# Reading a nanobody interface on a beta-lactamase domain protein

The surface this nanobody covered was a group of strands and their neighbouring loops on a beta-lactamase domain protein from Acidobacteriota. One strand offered its backbone for hydrogen bonding, next to a patch of hydrophobic side chains bordered by polar ones. Nothing was tested at the bench, so every structure and every effect on binding here is a model's prediction.

Target sequence: MGTVDVYLTTHHGKKTSSSPQMVWALHPKVAIMNNGPTTGGSVEAWTTVHNSPGLLDLWQLHKALLNDKSHNSGESYIANLDEHCEGSWIKLTAAQDGSFTVENSRTGYSKSYKK

Starting nanobody, 126 residues: EVQLQASGGGLVQAGGSLRLSCAASGRTSSTGSTAWFRQAPGKEREFVTAILWSDGDASYTDSVKGRFTISRDNAKNTVYLEMNSLKPEDTAVYYCATSSLELFIFGGGDELYDYWGQGTQVTVSS

Predicted starting complex, target first:
Amino acid sequence: MGTVDVYLTTHHGKKTSSSPQMVWALHPKVAIMNNGPTTGGSVEAWTTVHNSPGLLDLWQLHKALLNDKSHNSGESYIANLDEHCEGSWIKLTAAQDGSFTVENSRTGYSKSYKK
Amino acid sequence: EVQLQASGGGLVQAGGSLRLSCAASGRTSSTGSTAWFRQAPGKEREFVTAILWSDGDASYTDSVKGRFTISRDNAKNTVYLEMNSLKPEDTAVYYCATSSLELFIFGGGDELYDYWGQGTQVTVSS
């Protein structure tokens, strides 16, 4: 298992929980939680990803509505805030040199990362 | 849960054309991305092209630019790959994959896609 720059979580075809040993061994620079409003972003899962060694930022496709404020990223990193919002996206653009940019369509906030 | 069905492969002579389809069933969203990957015998799977669902923007690996066109029919939840001017080097099993994220990845990135279809064989004879 090697080092990766971006780690994705998903609720569409994989279990949403991951052990700290699995996630932390990846040493992700950036994580994107591919969660819904009430699925895929439990406090345990969020905390495991958030505590990954070396992690710079944690982006979320949706605010985890079952979590309190301390277990959600800042709103600039969250594409969809309400249960009925589903049209905003997180976009990952990656170049061949390994650099990448993450963008939140709701706010226009974007951030670039070096390899 | 999303299920993907890739189809449209076949045997074609060099210079010919094929159209691949990737039909999605199950729960889908209005945002996300679909990519095509291919794997030739004895080689690692490689990125071919991707389309963003929100605006239809697309990226292509260099070896297929100008020959392949990806498109999406939102009403049918189907992504198409129009393959023209086919070469023997295009022979591979083609796989479609989706993510609920808008992934504009220039090469690579298999691990970033959540759902994968079974492949469809494309064989280009000389």

Residues are numbered sequentially along each chain, not by an antibody scheme. Most of the starting contacts came from the nanobody's third binding loop, CDR3, which ran alongside the target's strand from Ile90 to Ala94. At each step, a script changed the best design so far, the incumbent, and the variant was compared with it.

## 1. Ser54 to Ala and Phe104 to Gly

The binder's Ser54, in CDR2, only grazed the target's Trp89. Phe104, in CDR3, rested against the target's Thr93 and made backbone hydrogen bonds with Leu92 and Ala94.

Predicted affinity was about level, and the starting design remained the incumbent. Ala54 settled against Trp89 and the binder's Asp55 gained a salt bridge with the target's Lys91, while Gly104 kept only the bond to Leu92. With other contacts shifting too, gains and losses may have cancelled.

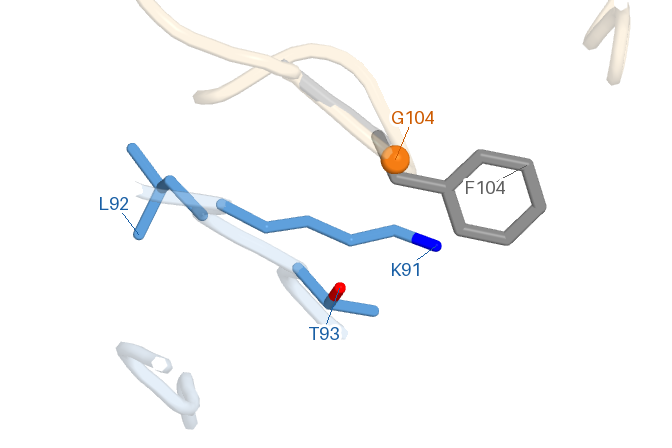
Phe104 to Gly beside the target's Lys91, Leu92 and Thr93, with the old side chain gray, the new one orange and target residues blue. In every panel, a dashed line is a polar contact in that particular model; the discussion ignores those that don't recur across predictions.

## 2. Phe104 to His

This step changed only the binder's Phe104, the ring lying on the target's Thr93.

Predicted affinity rose sharply, and the variant became the incumbent. His104 kept both backbone bonds and the contact with Thr93. Nearby, the binder's Leu101 gained the target's Ile90 and let go of Asn34 and Leu61. A smaller, more polar ring may suit a spot beside a threonine, but such similar contacts do not explain so large a gain.

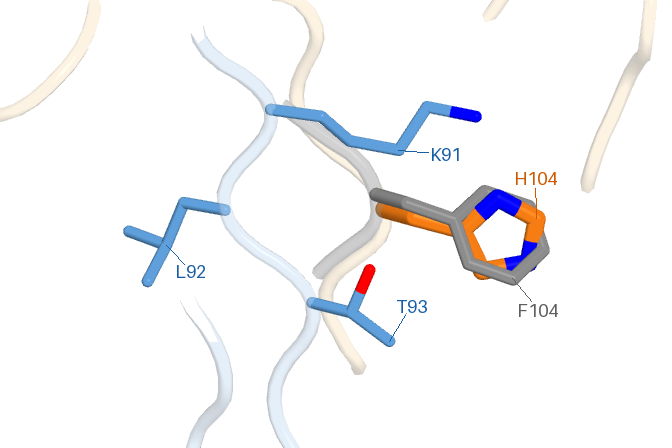
Phe104 to His, with the target's Lys91, Leu92 and Thr93.

## 3. Leu52 to Phe, Leu101 to Arg and Phe106 to Ile

In the binder, Leu52 of CDR2 brushed the target's Lys91, and Phe106 lightly touched Ala94 and Gln96. Leu101 sat against the target's hydrophobic trio of Leu8, Ile32 and Ile90.

The variant was far inferior by the score and was dropped. The model could not place it reliably, leaving no new contacts to read. A long, charged arginine among hydrophobic side chains is a plausible culprit, although the three changes cannot be separated.

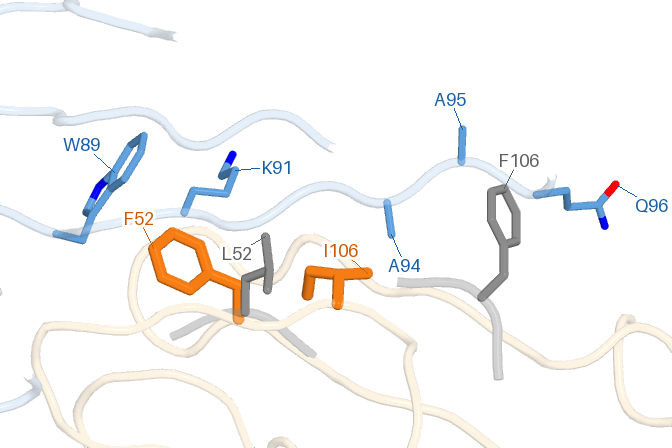
Phe106 to Ile and Leu52 to Phe, laid onto the earlier design's pose, with the target's Trp89, Lys91, Ala94, Ala95 and Gln96.

## 4. Leu101 to Met

The binder's Leu101, still against the target's Leu8, Ile32 and Ile90, was now changed alone.

The predicted effect was strongly negative, and leucine stayed. Again no dependable pose emerged. Methionine is hydrophobic but longer, unbranched and more flexible, which suggests that this patch responds to shape as well as greasiness.

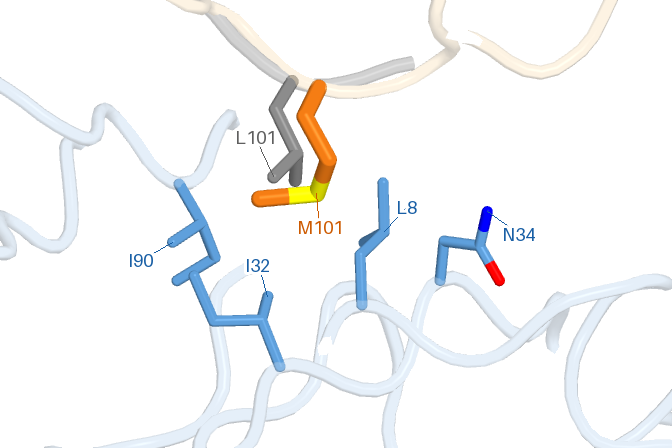
Leu101 to Met, with the target's Leu8, Ile32, Asn34 and Ile90.

## 5. Ser29 to Trp and Ser100 to Ile

The binder's Ser29, in CDR1, made only glancing contact with the target's Glu86. Ser100, in CDR3, formed a hydrogen bond with the target's Asn34.

Predicted affinity rose, and both changes passed into the new incumbent. Ile100 gave up the hydrogen bond but lay against the target's Leu8, Asn34 and Leu61, while Trp29 found no lasting contact. Wider coverage of the hydrophobic patch is a reasonable explanation, though neither change was tried alone.

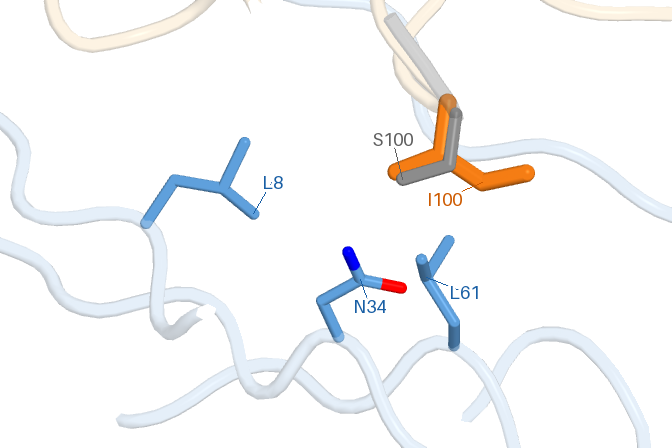
Ser100 to Ile, with the target's Leu8, Asn34 and Leu61.

## 6. Leu101 to Val

Now next to Ile100, the binder's Leu101 continued to touch the target's Leu8, Ile32 and Ile90.

This variant was inferior by the score and was set aside. Val101 reached Leu8 and Ile32 but not Ile90, and Ile100 lost its hold on Leu8. Valine is one carbon shorter than leucine and, with isoleucine beside it, apparently covered the patch less well.

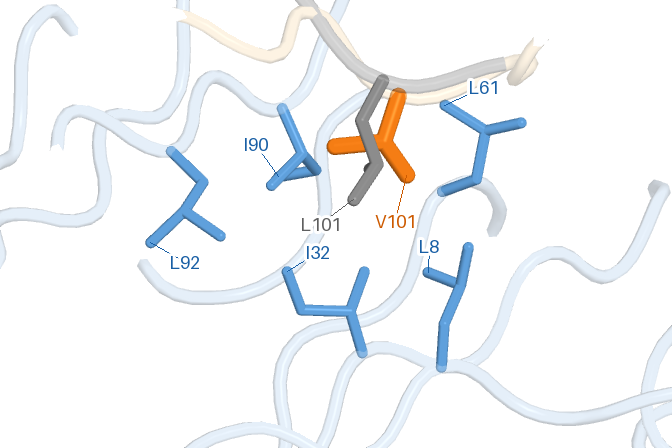
Leu101 to Val, with the target's Leu8, Ile32, Leu61, Ile90 and Leu92.

## 7. Ile105 to Trp and Asp114 to Asn

The binder's Ile105 leaned on the target's Ala94. Further along CDR3, Asp114 just skimmed the target's Leu8 and Asn34.

Predicted affinity fell, so neither change was kept. Trp105 hardly met Ala94, and Asn114 remained as marginal as the aspartate. The bulky indole may have fitted poorly at the strand, but the loss of charge at 114 could also have contributed.

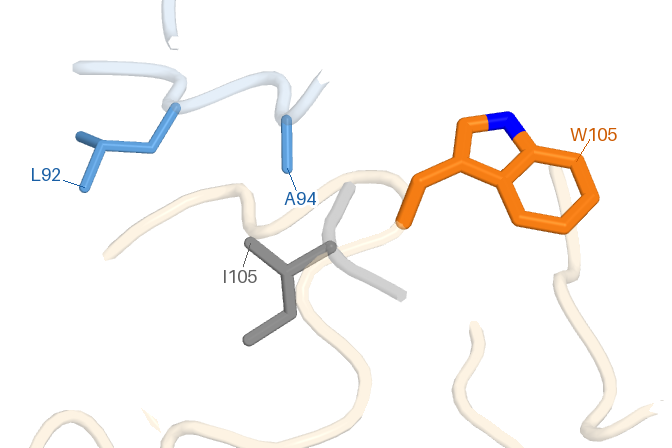
Ile105 to Trp, with the target's Leu92 and Ala94.

## 8. Tyr115 to Trp

The binder's Tyr115, near the end of CDR3, had only a faint contact with the target's His11.

The predicted effect was negative, and the incumbent stood. Trp115 made no persistent contact with the target, and the binder's Ile100 slipped off the target's Leu8. In this setting, the larger ring may have disturbed the loop without gaining anything in return.

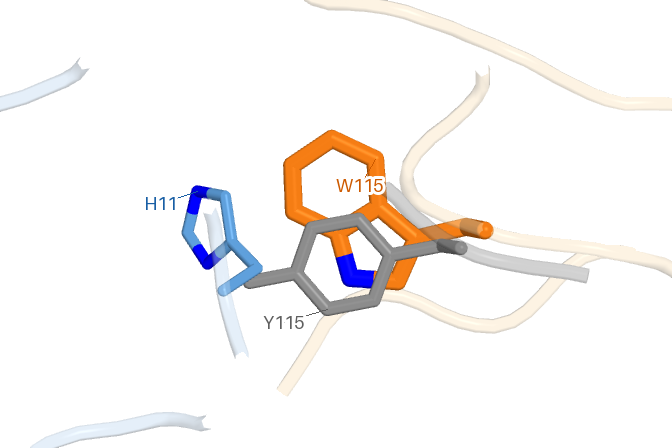
Tyr115 to Trp, with the target's His11.

## 9. Ile100 to Ser, Leu101 to Val and Tyr115 to Trp

The binder's Ile100 covered the target's Leu8, Asn34 and Leu61, and Leu101 covered Leu8, Ile32 and Ile90. Tyr115 lay at the fringe, by the target's His11.

By the score the variant was roughly even with the incumbent, which stayed. Ser100 only brushed Asn34 and Leu61, but Val101 reached all three of its hydrophobic partners, and Trp115 rested on the target's His12. Two changes that had each been unfavorable alone thus carried no net cost in this combination. Perhaps the small serine let the loop settle differently.

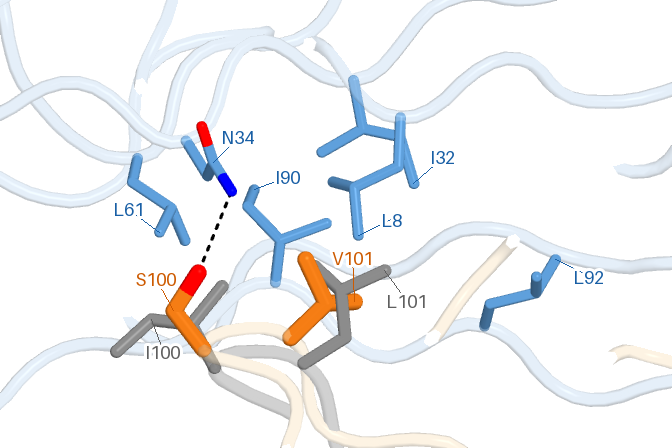
Leu101 to Val and Ile100 to Ser, with the target's Leu8, Ile32, Asn34, Leu61, Ile90 and Leu92.

## 10. Thr31 to Pro

The binder's Thr31, in CDR1, sat against the target's Trp89.

Predicted affinity fell steeply, and the change was discarded. The model gave no trustworthy arrangement of the complex. Proline restricts the backbone and removes its amide hydrogen, so it may have bent CDR1 out of a shape that suited Trp89.

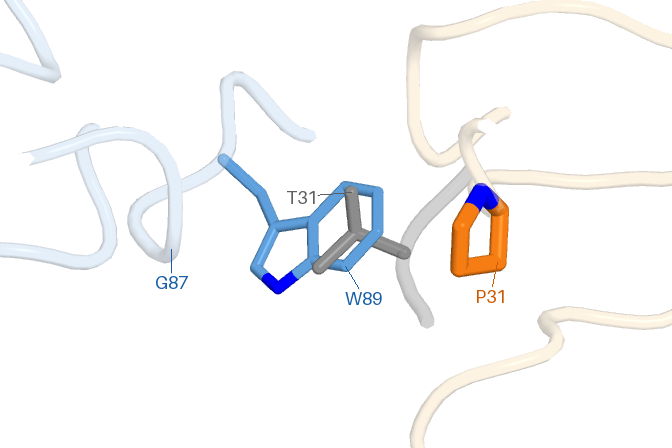
Thr31 to Pro, with the target's Gly87 and Trp89.

## 11. Arg27 to Gln

The binder's Arg27, also in CDR1, had no regular partner on the target.

The result was far inferior by the score, and arginine was retained. Gln27 had no partner either, and the only contact lost was between the binder's Ile100 and the target's Leu8. That hardly accounts for the size of the drop; an effect on loop shape or overall charge is possible.

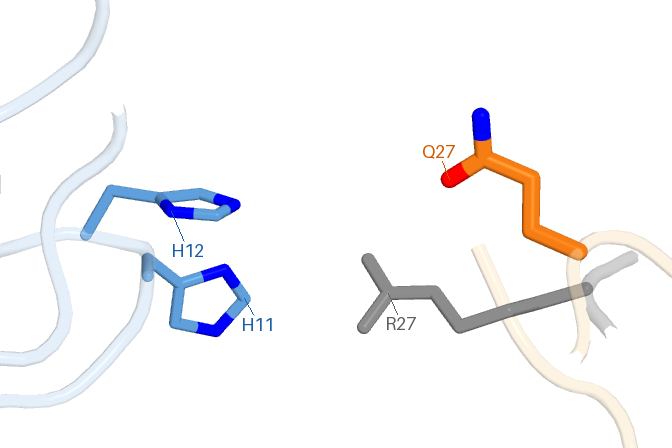
Arg27 to Gln, with the target's His11 and His12.

## 12. Glu102 to Leu and Tyr115 to Gly

The binder's Glu102 lay against the target's Trp89 and Lys91 and made backbone hydrogen bonds with Ile90 and Leu92. Tyr115 still only grazed the target's His11.

Together the changes had a negative predicted effect and were not adopted. Leu102 kept all of the glutamate's contacts, while Gly115 had no stable ones. The binder's Glu111 picked up the target's Val4, and Ile100 lost Leu8. Removing a negative charge beside Lys91 may have hurt, as may the extra flexibility of glycine.

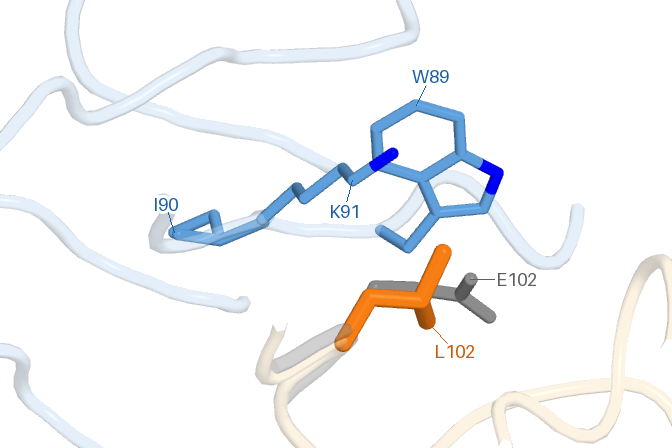
Glu102 to Leu, with the target's Trp89, Ile90 and Lys91.

## 13. Ile100 to Ser, Leu101 to Val and Asp114 to Glu

Between them, the binder's Ile100 and Leu101 spanned the target's Leu8, Ile32, Asn34, Leu61 and Ile90. Asp114 was at the limit of its reach to Leu8 and Asn34.

The variant was superior by the score and took over as incumbent with all three changes. As in step 9, Ser100 touched the target lightly and Val101 met Leu8, Ile32 and Ile90. Glu114 pressed against Leu8 and formed a hydrogen bond with Asn34. Its extra methylene plausibly let it engage two residues that Ile100 had covered. However, step 9 also differed at position 115, so the comparison does not isolate the glutamate.

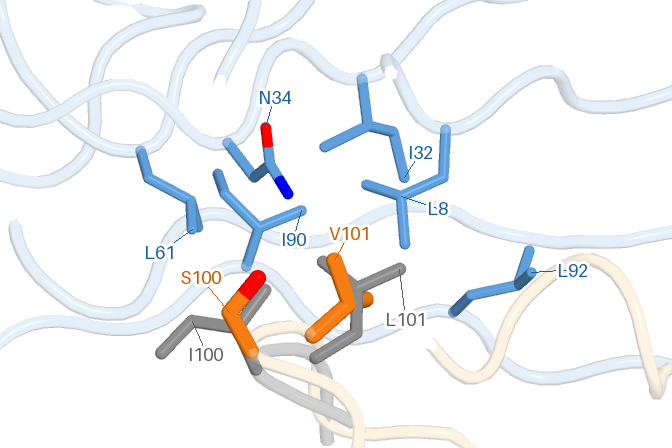
Leu101 to Val and Ile100 to Ser, with the target's Leu8, Ile32, Asn34, Leu61, Ile90 and Leu92.

## 14. Phe106 to Gln

In the new incumbent, the binder's Phe106 rested on the target's Ala95 and Gln96, at the end of the strand.

Predicted affinity was essentially unchanged, and the incumbent was kept. Gln106 held no consistent contact, which suggests that the ring's packing at this edge contributed little.

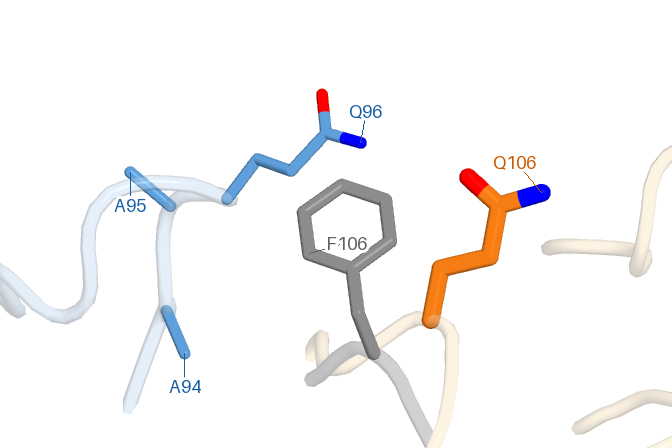
Phe106 to Gln, with the target's Ala94, Ala95 and Gln96.

## 15. Leu103 to Tyr

The binder's Leu103 lay against the target's Leu92, between the two binder residues that made the backbone bonds.

The predicted effect was large and negative, so leucine remained. Tyr103 still touched Leu92, but the binder's Ile105 lost its own contact with that residue. The longer, rigid ring may have crowded a spot better suited to an aliphatic side chain.

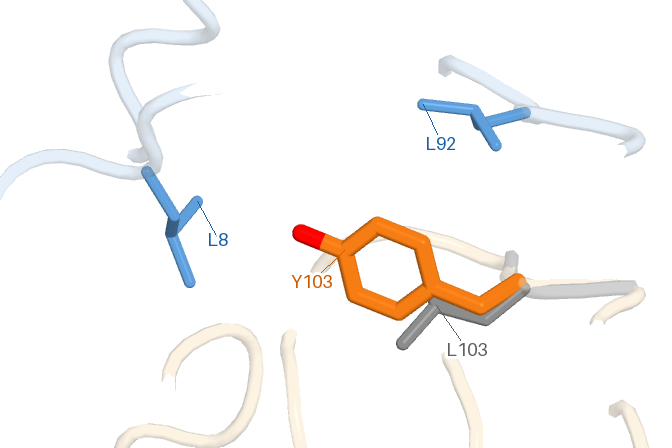
Leu103 to Tyr, with the target's Leu8 and Leu92.

## The resulting design

The best design overall came from step 13: EVQLQASGGGLVQAGGSLRLSCAASGRTWSTGSTAWFRQAPGKEREFVTAILWSDGDASYTDSVKGRFTISRDNAKNTVYLEMNSLKPEDTAVYYCATSSVELHIFGGGDELYEYWGQGTQVTVSS

It carried Ser29 to Trp, Leu101 to Val, Phe104 to His and Asp114 to Glu, with position 100 back at its original serine. It was far superior to the start by the score, although the predicted interface was only moderately confident.

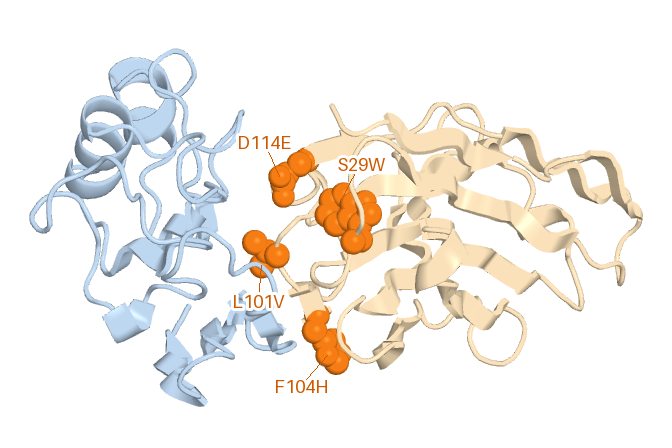
The whole final complex, with the target pale blue, the binder pale orange and the side chains that differ from the start as orange spheres.

## What this target wants from a binder

The predictions favored a CDR3 paired with the target's strand, with the backbone of binder positions 102 and 104 bonding to Ile90, Leu92 and Ala94. Along that stretch they favored glutamate at 102 beside the target's Lys91, aliphatic side chains at 103 and 105, and histidine at 104 over Thr93. The evidence at 102 and 105 came only from paired changes.

The target's Leu8, Ile32 and Ile90 suited a compact, branched hydrophobic residue at binder position 101. Leucine did better than valine beside Ile100, while the best design combined valine with Ser100 and Glu114, whose side chain reached Asn34. At the margins, the binder's Thr31 lay on the target's Gly87 and Trp89, Tyr115 formed a hydrogen bond with His12, and position 106 tolerated a polar replacement.

The predictions argued against methionine at binder position 101, tyrosine at 103 and proline at 31, and less directly against arginine at 101 and tryptophan at 105. They also favored keeping the binder's Arg27, even though it had no lasting contact with the target.